# An antibody Fv against an ABM domain-containing protein

The starting design was an antibody Fv set against a mostly helical face of an ABM domain-containing protein from Actinomycetes. Every structure and binding outcome here was computed, and none was measured.

Target: MSDNATKARVVFQFTVPTARTEEFLRAYDQIRFEVAAGVPGHLLDQVCQSTGDPEQWLITSEWSSLAHFEEWERSQGHRDLVQPMRACMRNPKSQRYVVHKQTSKGEE

Starting design: VH: QVKLVQSGAEVKKPGASVKVSCKASGYISIFTRFAWVRQAPGQGLEWIGEINLFLDIPNYAQKFQGRATMTADTSTSTVYMELSSLRSEDTAVYYCARRHIVRPNDVVWGQGTTVTVSS VL: DIQMTQSPSSLSASVGDRVTITCQASQDIYKYLNWYQQKPGKAPKLLIYYASRLQSGVPSRFSGSGSGTDYTFTISSLQPEDIATYYCQQNYDDRNTFGGGTKVEIK

Structure prediction before any mutation:
Amino acid sequence: MSDNATKARVVFQFTVPTARTEEFLRAYDQIRFEVAAGVPGHLLDQVCQSTGDPEQWLITSEWSSLAHFEEWERSQGHRDLVQPMRACMRNPKSQRYVVHKQTSKGEE
Amino acid sequence: QVKLVQSGAEVKKPGASVKVSCKASGYISIFTRFAWVRQAPGQGLEWIGEINLFLDIPNYAQKFQGRATMTADTSTSTVYMELSSLRSEDTAVYYCARRHIVRPNDVVWGQGTTVTVSS
Amino acid sequence: DIQMTQSPSSLSASVGDRVTITCQASQDIYKYLNWYQQKPGKAPKLLIYYASRLQSGVPSRFSGSGSGTDYTFTISSLQPEDIATYYCQQNYDDRNTFGGGTKVEIK
Repeated sequence: MSDNATKARVVFQFTVPTARTEEFLRAYDQIRFEVAAGVPGHLLDQVCQSTGDPEQWLITSEWSSLAHFEEWERSQGHRDLVQPMRACMRNPKSQRYVVHKQTSKGEE
Repeated sequence: QVKLVQSGAEVKKPGASVKVSCKASGYISIFTRFAWVRQAPGQGLEWIGEINLFLDIPNYAQKFQGRATMTADTSTSTVYMELSSLRSEDTAVYYCARRHIVRPNDVVWGQGTTVTVSS
Repeated sequence: DIQMTQSPSSLSASVGDRVTITCQASQDIYKYLNWYQQKPGKAPKLLIYYASRLQSGVPSRFSGSGSGTDYTFTISSLQPEDIATYYCQQNYDDRNTFGGGTKVEIK
């Protein structure tokens, strides 16, 4: 298996009104650890806020393969659990990438 | 350790309704779903529906839409399934099952409730 | 509702035989498929989830494979305690339908 050589990165960009920031982060907090532990192929999430515009956000995630992400995206779990977060978001857009190279501190 | 305890056996006449209960121990969260599954004598497993106890939102198999009603009492951690307009082919063991929507191997089954529909 | 067509409906095999059961879904279920074992008078017991992952405590002679619409369950060497009825179940959508079941007996 060459799963590590075919990892995927997903970038999800959106806006969250400042009045809904705490609601959005609480919604993410409710699901983050169970998703990470239970969803096949999930490797990490990062929820990031723009330093220049507090209403601009992204979620970037890393997956063992693009197929794992697509299976999650179509799952009942995804449909059911992301609704509270989605309710806080405006104009969401996603992009999907295959990871060609990765460098980490301490990696050889 | 989660346990599911179901109500006792029922005998009903055709045209009546039956309401089966399922009491859960342990933690209930936004990840928890409760399903009802039946099995007629000598037959296979048949999924009836499920309810999200946290959101109180039921979802039914098409065959049971309009006849099955699932409800919950969050204060007692109890889920109910009511089947109306009973017929002899509704004779079955009715199981509840608790599952975790993200951890697919996290499932617990109740002991089953026998419902007999006879004249 | 997603239909699950399970084959065969029954089979007989000898101890030590390889047993294969199949399930076909009416649409892609993206490996969201479980295999259950049920013995008379008992609730179903989960053996395999996400098409190929073995539940804790389940012997390694049980396995599953497949993707898309076509899934396979295998007992590599049938044992006497494996006499049971086996069911596939999809848990892809919000209506988690079962296959018709396969009764496994020892010759």

Numbering runs sequentially along each chain. Heavy-chain Phe31 lay against target Ile31, Glu34 and Leu81. In CDR-H3, heavy-chain Ile101 covered target Gln76, Gly77 and Asp80, and its neighbour Val102 met target Gly38 and Val39. Heavy-chain Arg33 and Arg103 formed salt bridges with target Asp80 and Glu34, respectively, while light-chain tyrosines lined target Glu71, Arg74 and Ser75.

## The light-chain edge and the heavy-chain loops

The first mutant carried light-chain K31N+Y32G, and predicted affinity was maintained. Position 31 had no stable contact either way. Glycine gave up Tyr32's hydrogen bond to the target Glu71 backbone and its packing on Ser75, perhaps offset by a new hydrogen bond from light-chain Arg53 to target His68. The starting design remained the running best.

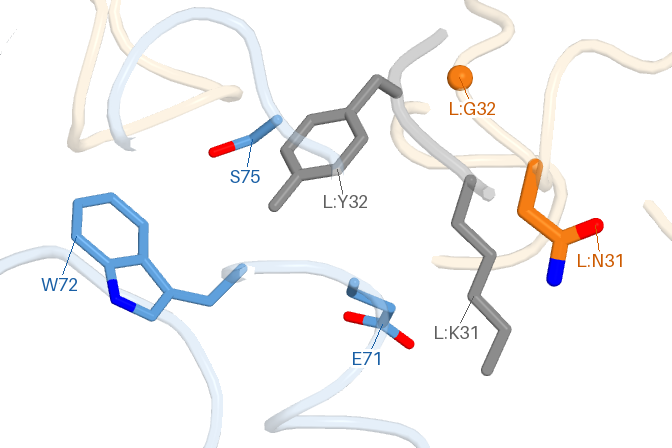
Light-chain K31N+Y32G near target Glu71, Trp72 and Ser75, with old side chains gray, new ones orange and target residues blue. In every panel, a dashed line is a polar contact in that particular model; the discussion ignores those that don't recur across predictions.

Heavy-chain R103H with light-chain R53F+N96S lowered predicted affinity. Arg103 had paired with target Glu34, Arg53 had rested on target Pro40, and Asn96 had no regular partner. The mutant could not be placed reliably, but a mostly neutral histidine would plausibly forfeit the salt bridge.

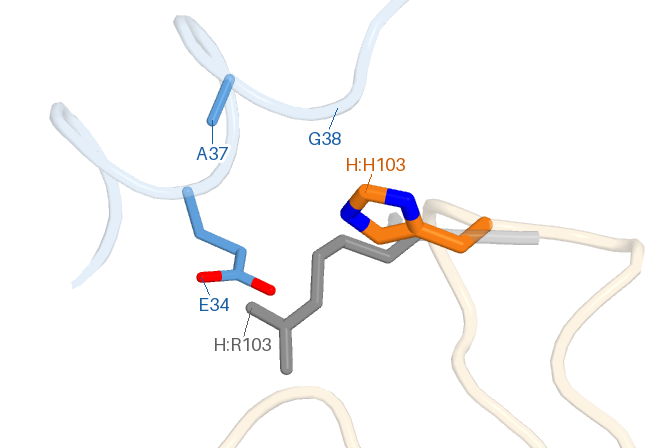
Heavy-chain R103H beside target Glu34, Ala37 and Gly38.

Relative to the running best, heavy-chain I30V+F31W+I101L reduced modelled binding. These substitutions stayed hydrophobic but reshaped the surface facing target Gln30, Ile31, Leu81 and Asp80. Shape may therefore matter here, though no trustworthy pose showed which change was responsible.

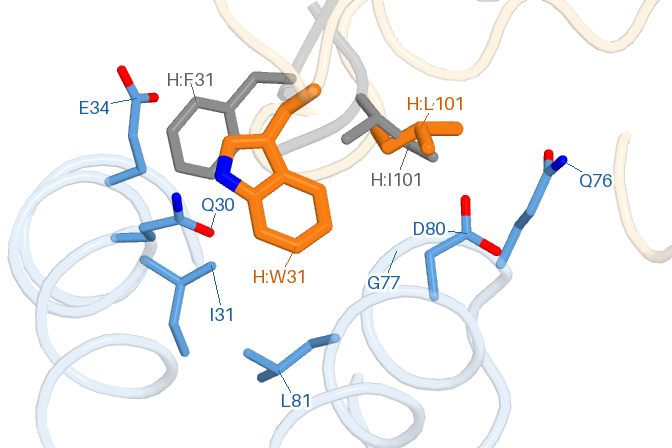
Heavy-chain F31W+I101L among target Ile31, Glu34, Gln76, Asp80 and Leu81.

According to the prediction, heavy-chain V102E with light-chain N91H made the binder worse at holding the target. Asn91 had only grazed target Gln76, whereas Val102 had sat on target Gly38 and Val39. The new arrangement was uncertain, but a carboxylate on that nonpolar patch seems the likelier cost.

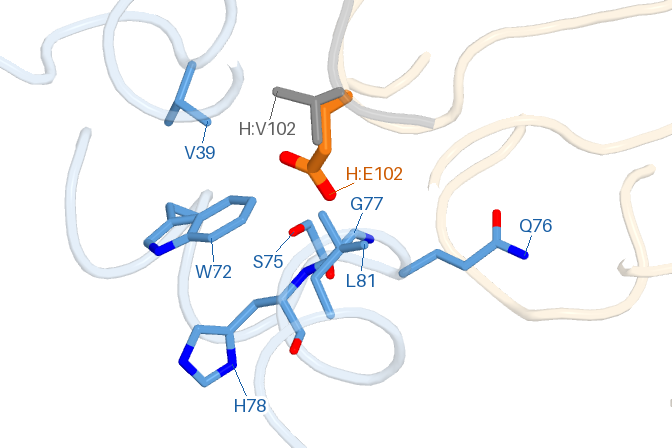
Heavy-chain V102E, overlaid on the earlier pose, near target Val39, Trp72 and Leu81.

Following heavy-chain E50L with light-chain Y30F, the binder was expected to bind about as strongly as before. Leu50 lost the hydrogen bond to target Gln76, and Phe30 lost the one to target Arg74 while keeping its ring against that residue. Light-chain Asp94 picked up Gln76, possibly compensating, though it also approached the like charge of target Asp80. Neither substitution was kept.

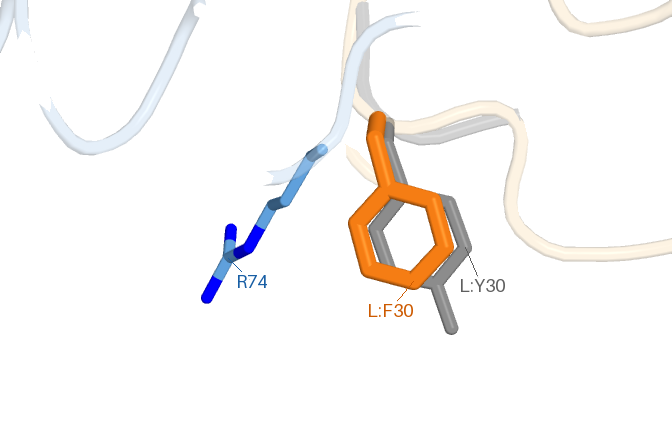
Light-chain Y30F at target Arg74, with the old binder overlaid on the new pose.

Heavy-chain F31D+V102T with light-chain Y32L rendered the binder less sticky in the model. Polar groups replaced the hydrophobic side chains facing target Ile31, Leu81 and Val39, and leucine could not reproduce Tyr32's hydrogen bond. No dependable pose emerged. Since glycine had been tolerated at light-chain 32, the heavy-chain changes are the stronger suspects.

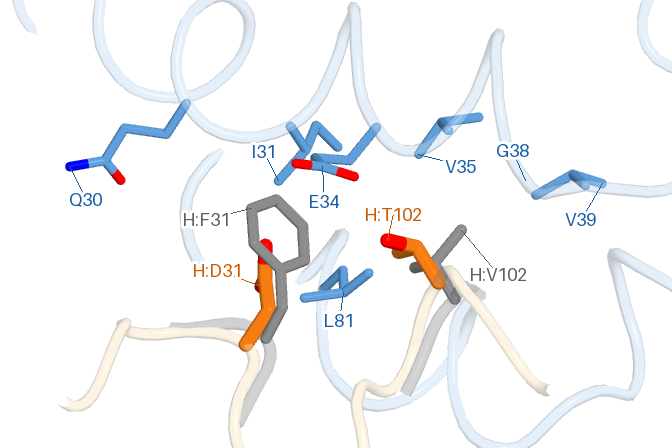
Heavy-chain F31D+V102T, overlaid on the earlier pose, near target Ile31, Glu34, Val39 and Leu81.

Next came heavy-chain V102I with light-chain Y32H, and predicted affinity improved greatly. Ile102 kept target Gly38 and Val39 and also reached Glu34, Val35, Trp72 and Leu81. His32 stayed on target Ser75 but lost the bond to the Glu71 backbone. The extra carbon probably filled a largely hydrophobic pocket, although neither substitution was tested alone. This mutant became the running best.

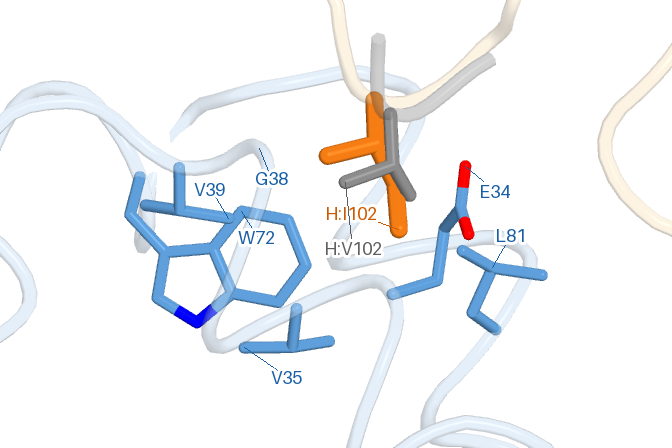
Heavy-chain V102I among target Glu34, Val35, Gly38, Val39, Trp72 and Leu81.

## Around target Arg74 and Leu81

Heavy-chain E50R+R99K with light-chain Y92D lowered predicted affinity sharply. Lys99 lost arginine's hydrogen bond to target Gln76, and Arg50 found no partner where glutamate had brushed that residue. Asp92 exchanged packing on target Arg74 for a salt bridge, while light-chain Tyr30 lost its hydrogen bond there. The new ion pair apparently could not cover the losses.

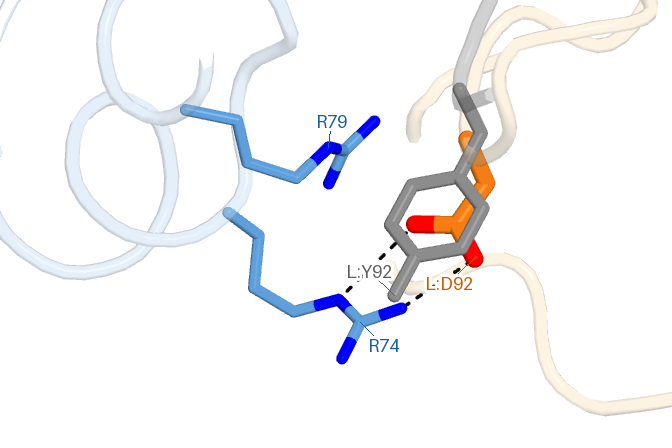
Light-chain Y92D with target Arg74 and Arg79.

Compared with the running best, heavy-chain I102L with light-chain R53L reduced computed binding. Leu102 stayed in the pocket but let go of target Gly38 and Val39, suggesting that the position of the branch matters. Leu53 also gave up a salt bridge that arginine made with target Glu71 in the running best, so the cost may have been shared.

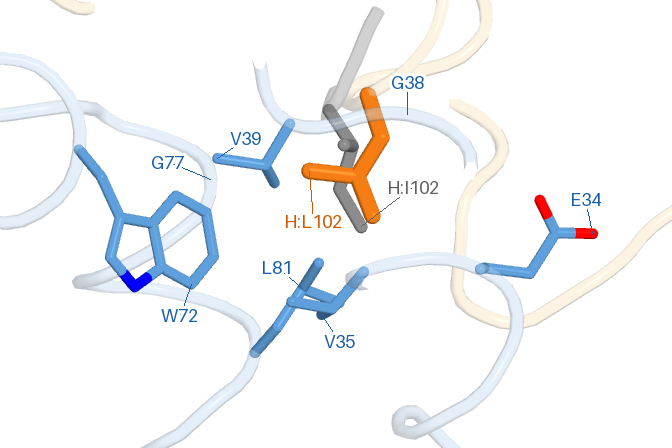
Heavy-chain I102L among target Val35, Gly38, Val39, Trp72 and Leu81.

The prediction was that heavy-chain I30T+F31E made the binder far worse at holding the target. Ile30 had leaned on target Gln30, and Phe31 on target Ile31, Glu34 and Leu81. The mutant had no convincing placement, but glutamate would be expected to suit that greasy surface poorly and to repel Glu34.

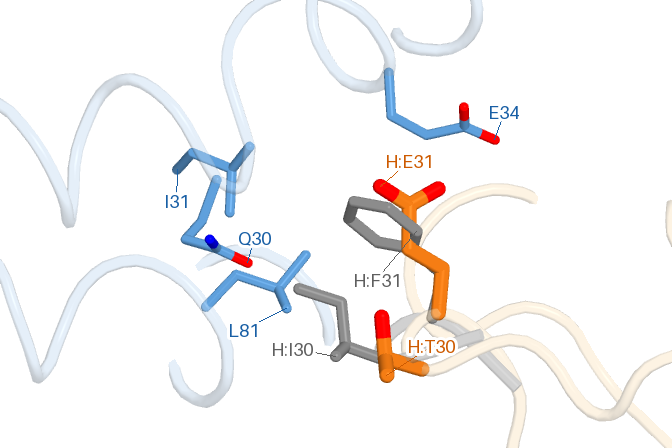
Heavy-chain I30T+F31E, overlaid on the earlier pose, near target Gln30, Ile31, Glu34 and Leu81.

After light-chain Y30F+Y50H, the modelled binder bound more weakly. Phe30 again kept the packing on target Arg74 without the hydrogen bond, while His50 stayed against target Glu71 and added a hydrogen bond. Y30F had been tolerated in other company, so the contacts do not readily explain the decline.

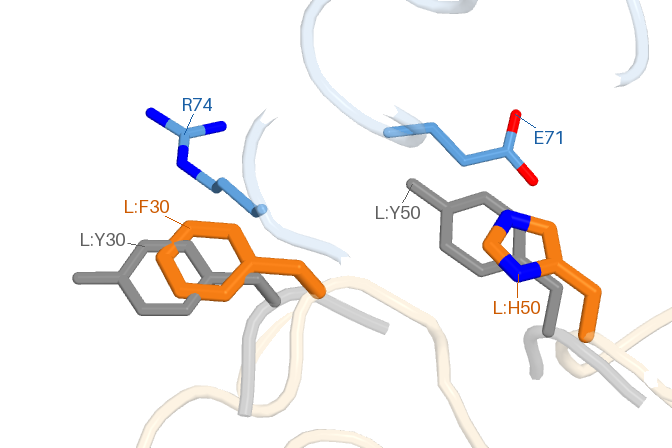
Light-chain Y30F+Y50H beside target Glu71 and Arg74.

Light-chain Y92V rendered the binder stickier in the prediction and was carried into the running best. Valine gave up the ring's packing on target Arg74, kept the backbone hydrogen bond to Arg79 and added a main-chain bond to Gln76. Heavy-chain Glu50 also bonded to Gln76, and light-chain Lys31 replaced Arg53 as the salt-bridge partner of target Glu71. The smaller side chain may have let CDR-L3 settle closer, though size alone is unlikely to be the whole story, since aspartate had not made that main-chain bond.

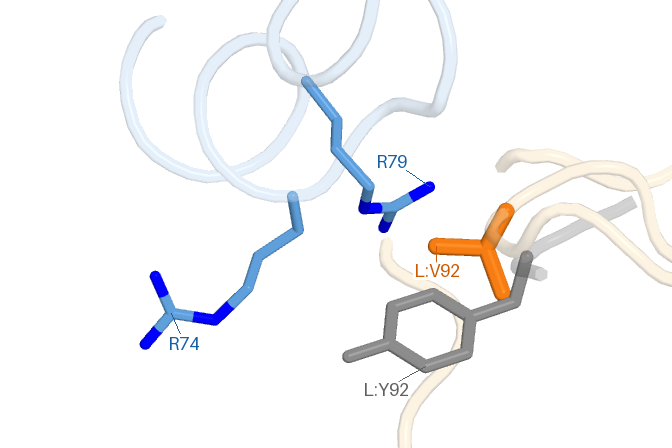
Light-chain Y92V with target Arg74 and Arg79.

## The loops around target Asp80 and the flanking contacts

With heavy-chain F54R+L55F+I101T, predicted affinity worsened. Position 54 remained out of contact, while Phe55 reached target Asp80, Gln83 and Pro84, which leucine had not. Thr101 kept target Gln76 and traded isoleucine's packing on Gly77, Asp80 and Leu81 for a hydrogen bond to Asp80. These contacts alone did not identify the cause.

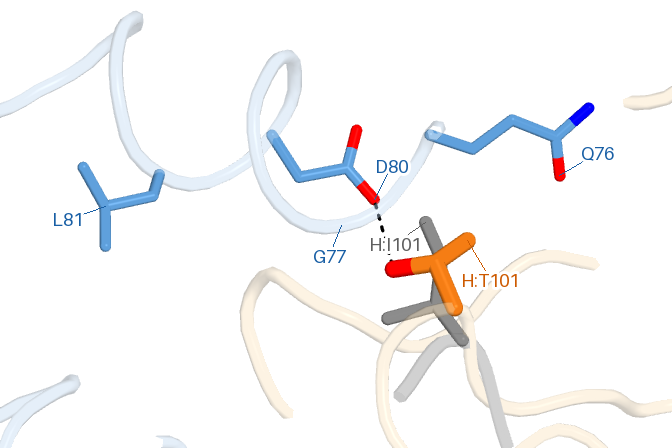
Heavy-chain I101T beside target Gln76, Gly77, Asp80 and Leu81.

Heavy-chain F31M+I102F cut predicted affinity severely and left no reliable pose. A flexible chain replaced the ring on target Ile31 and Leu81, and a rigid ring replaced the isoleucine against target Val35 and Trp72. Overfilling the pocket is a reasonable guess, but methionine may have contributed.

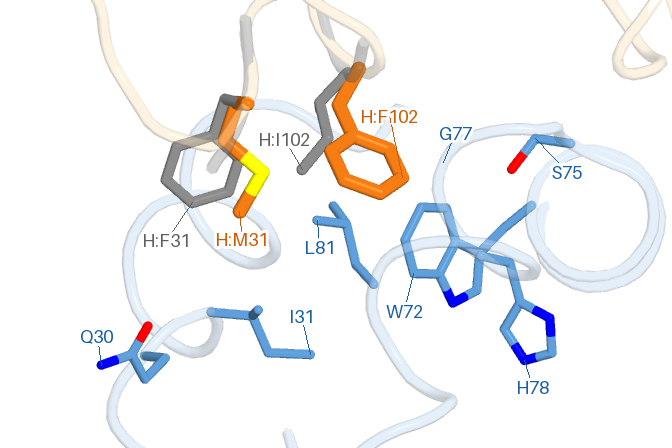
Heavy-chain F31M+I102F, overlaid on the earlier pose, near target Ile31, Trp72, His78 and Leu81.

On its own, heavy-chain L55F greatly reduced computed binding relative to the running best. Leu55 had no persistent contact to lose, and the mutant's placement was unresolved. The bulkier ring may have disturbed CDR-H2 or crowded the target helix.

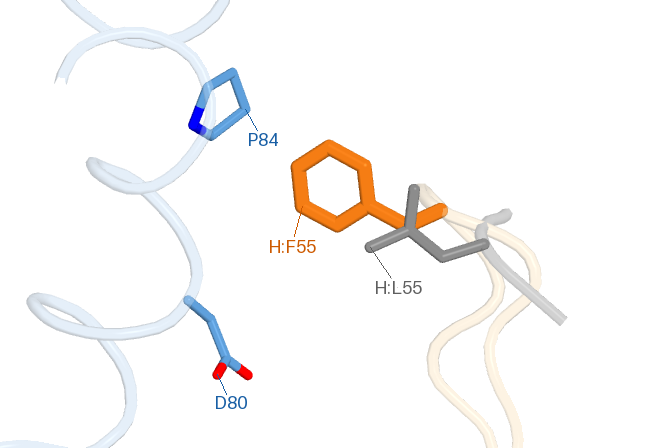
Heavy-chain L55F near target Asp80 and Pro84.

According to the model, heavy-chain F31R made the binder worse at holding the target. Arginine stayed against target Glu34 and bonded to the Gln30 backbone, but abandoned Ile31 and Leu81. Heavy-chain Ile101 also came off target Gln76 and Gly77. New contacts from CDR-H2 to target Asp80 seemingly did not repay the lost hydrophobic packing.

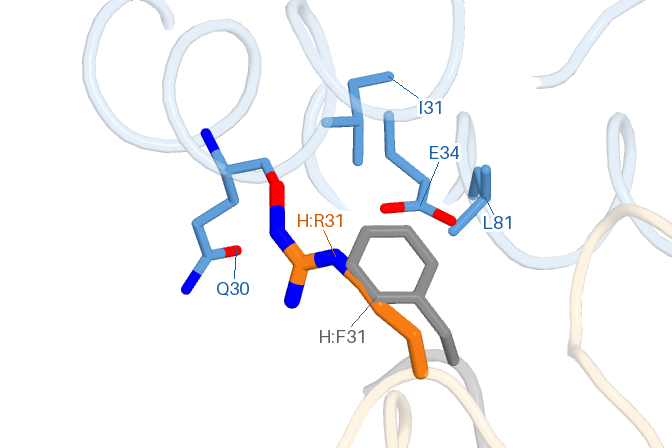
Heavy-chain F31R among target Gln30, Ile31, Glu34 and Leu81.

Following light-chain Y30N+D94Q, the binder was predicted to bind far more weakly. Tyr30 had lain across target Glu71 and Arg74, whereas Asp94 had only skimmed target Gln76 and Arg79. With no credible pose to inspect, loss of the ring is the simplest inference, consistent with the milder results for phenylalanine.

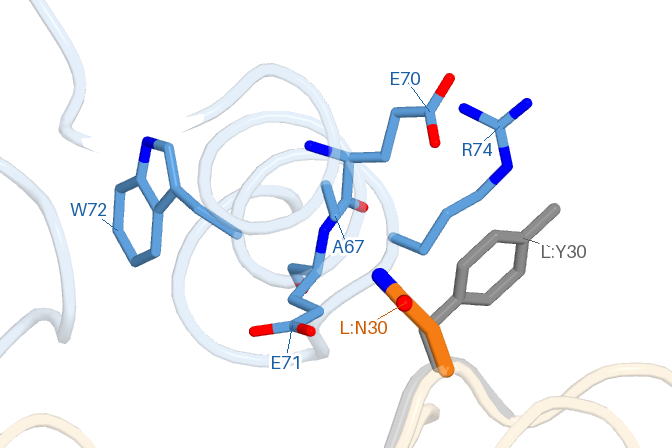
Light-chain Y30N, overlaid on the earlier pose, near target Glu70, Glu71 and Arg74.

Heavy-chain F54R+I101T+N105G rendered the modelled binder stickier and became the running best. Arg54 hydrogen-bonded to target Gln30, where phenylalanine had had no steady partner, and Thr101 again exchanged some packing for a bond to target Asp80. Position 105 made no lasting contact before or after, so any effect of glycine was probably on loop shape. Heavy-chain Ser29 also gained a bond to target Glu34. The comparison points to L55F as the burden in the earlier F54R+L55F+I101T mutant, but does not assign this gain to any one substitution.

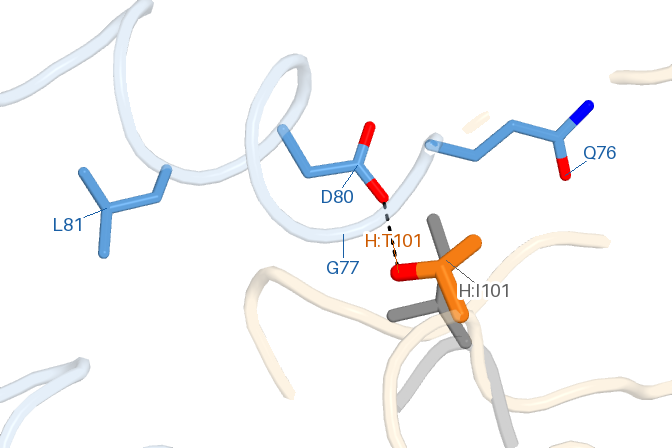
Heavy-chain I101T with target Gln76, Gly77, Asp80 and Leu81.

## The whole interface

That mutant was the best overall, with a confidently modelled interface and far better predicted binding than the start. It carried heavy-chain F54R+I101T+V102I+N105G and light-chain Y32H+Y92V.

Final design: VH: QVKLVQSGAEVKKPGASVKVSCKASGYISIFTRFAWVRQAPGQGLEWIGEINLRLDIPNYAQKFQGRATMTADTSTSTVYMELSSLRSEDTAVYYCARRHTIRPGDVVWGQGTTVTVSS VL: DIQMTQSPSSLSASVGDRVTITCQASQDIYKHLNWYQQKPGKAPKLLIYYASRLQSGVPSRFSGSGSGTDYTFTISSLQPEDIATYYCQQNVDDRNTFGGGTKVEIK

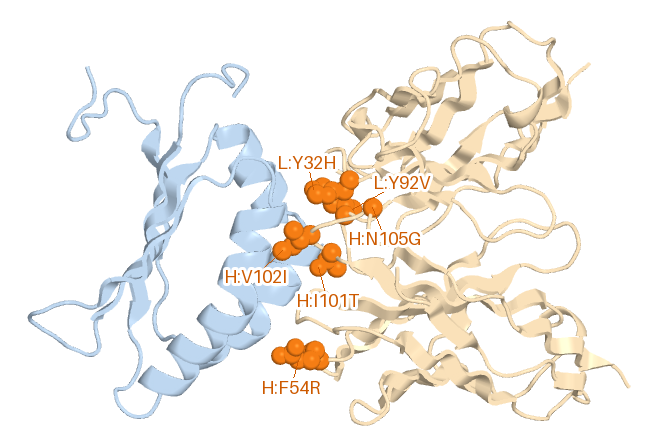
The final complex, with the target pale blue, the binder pale orange and side chains that differ from the start as orange spheres.

The predictions favored a hydrophobic centre built on heavy-chain Phe31, against target Ile31 and Leu81, and heavy-chain Ile102, against target Val35, Gly38, Val39 and Trp72. Every mutant that replaced Phe31 fared worse, as did those with glutamate, threonine, leucine or phenylalanine at 102, although nearly all carried other substitutions.

Around that centre, the favored design offered polar partners: heavy-chain Ser29, His100 and Arg103 for target Glu34; heavy-chain Arg33, Asn52 and Thr101 for target Asp80; and heavy-chain Arg99 and Arg54 for target Gln76 and Gln30, respectively. On the light chain, the predictions favored an aromatic ring at 30 against target Arg74, and valine at 92, with the CDR-L3 backbone bonding to target Gln76 and Arg79. Light-chain 32 appeared more forgiving.

The choices to avoid, on these predictions, were charge at heavy-chain 31 or 102, phenylalanine at heavy-chain 55 and probably at 102, and giving up the ring packing at heavy-chain 31 for a hydrogen bond.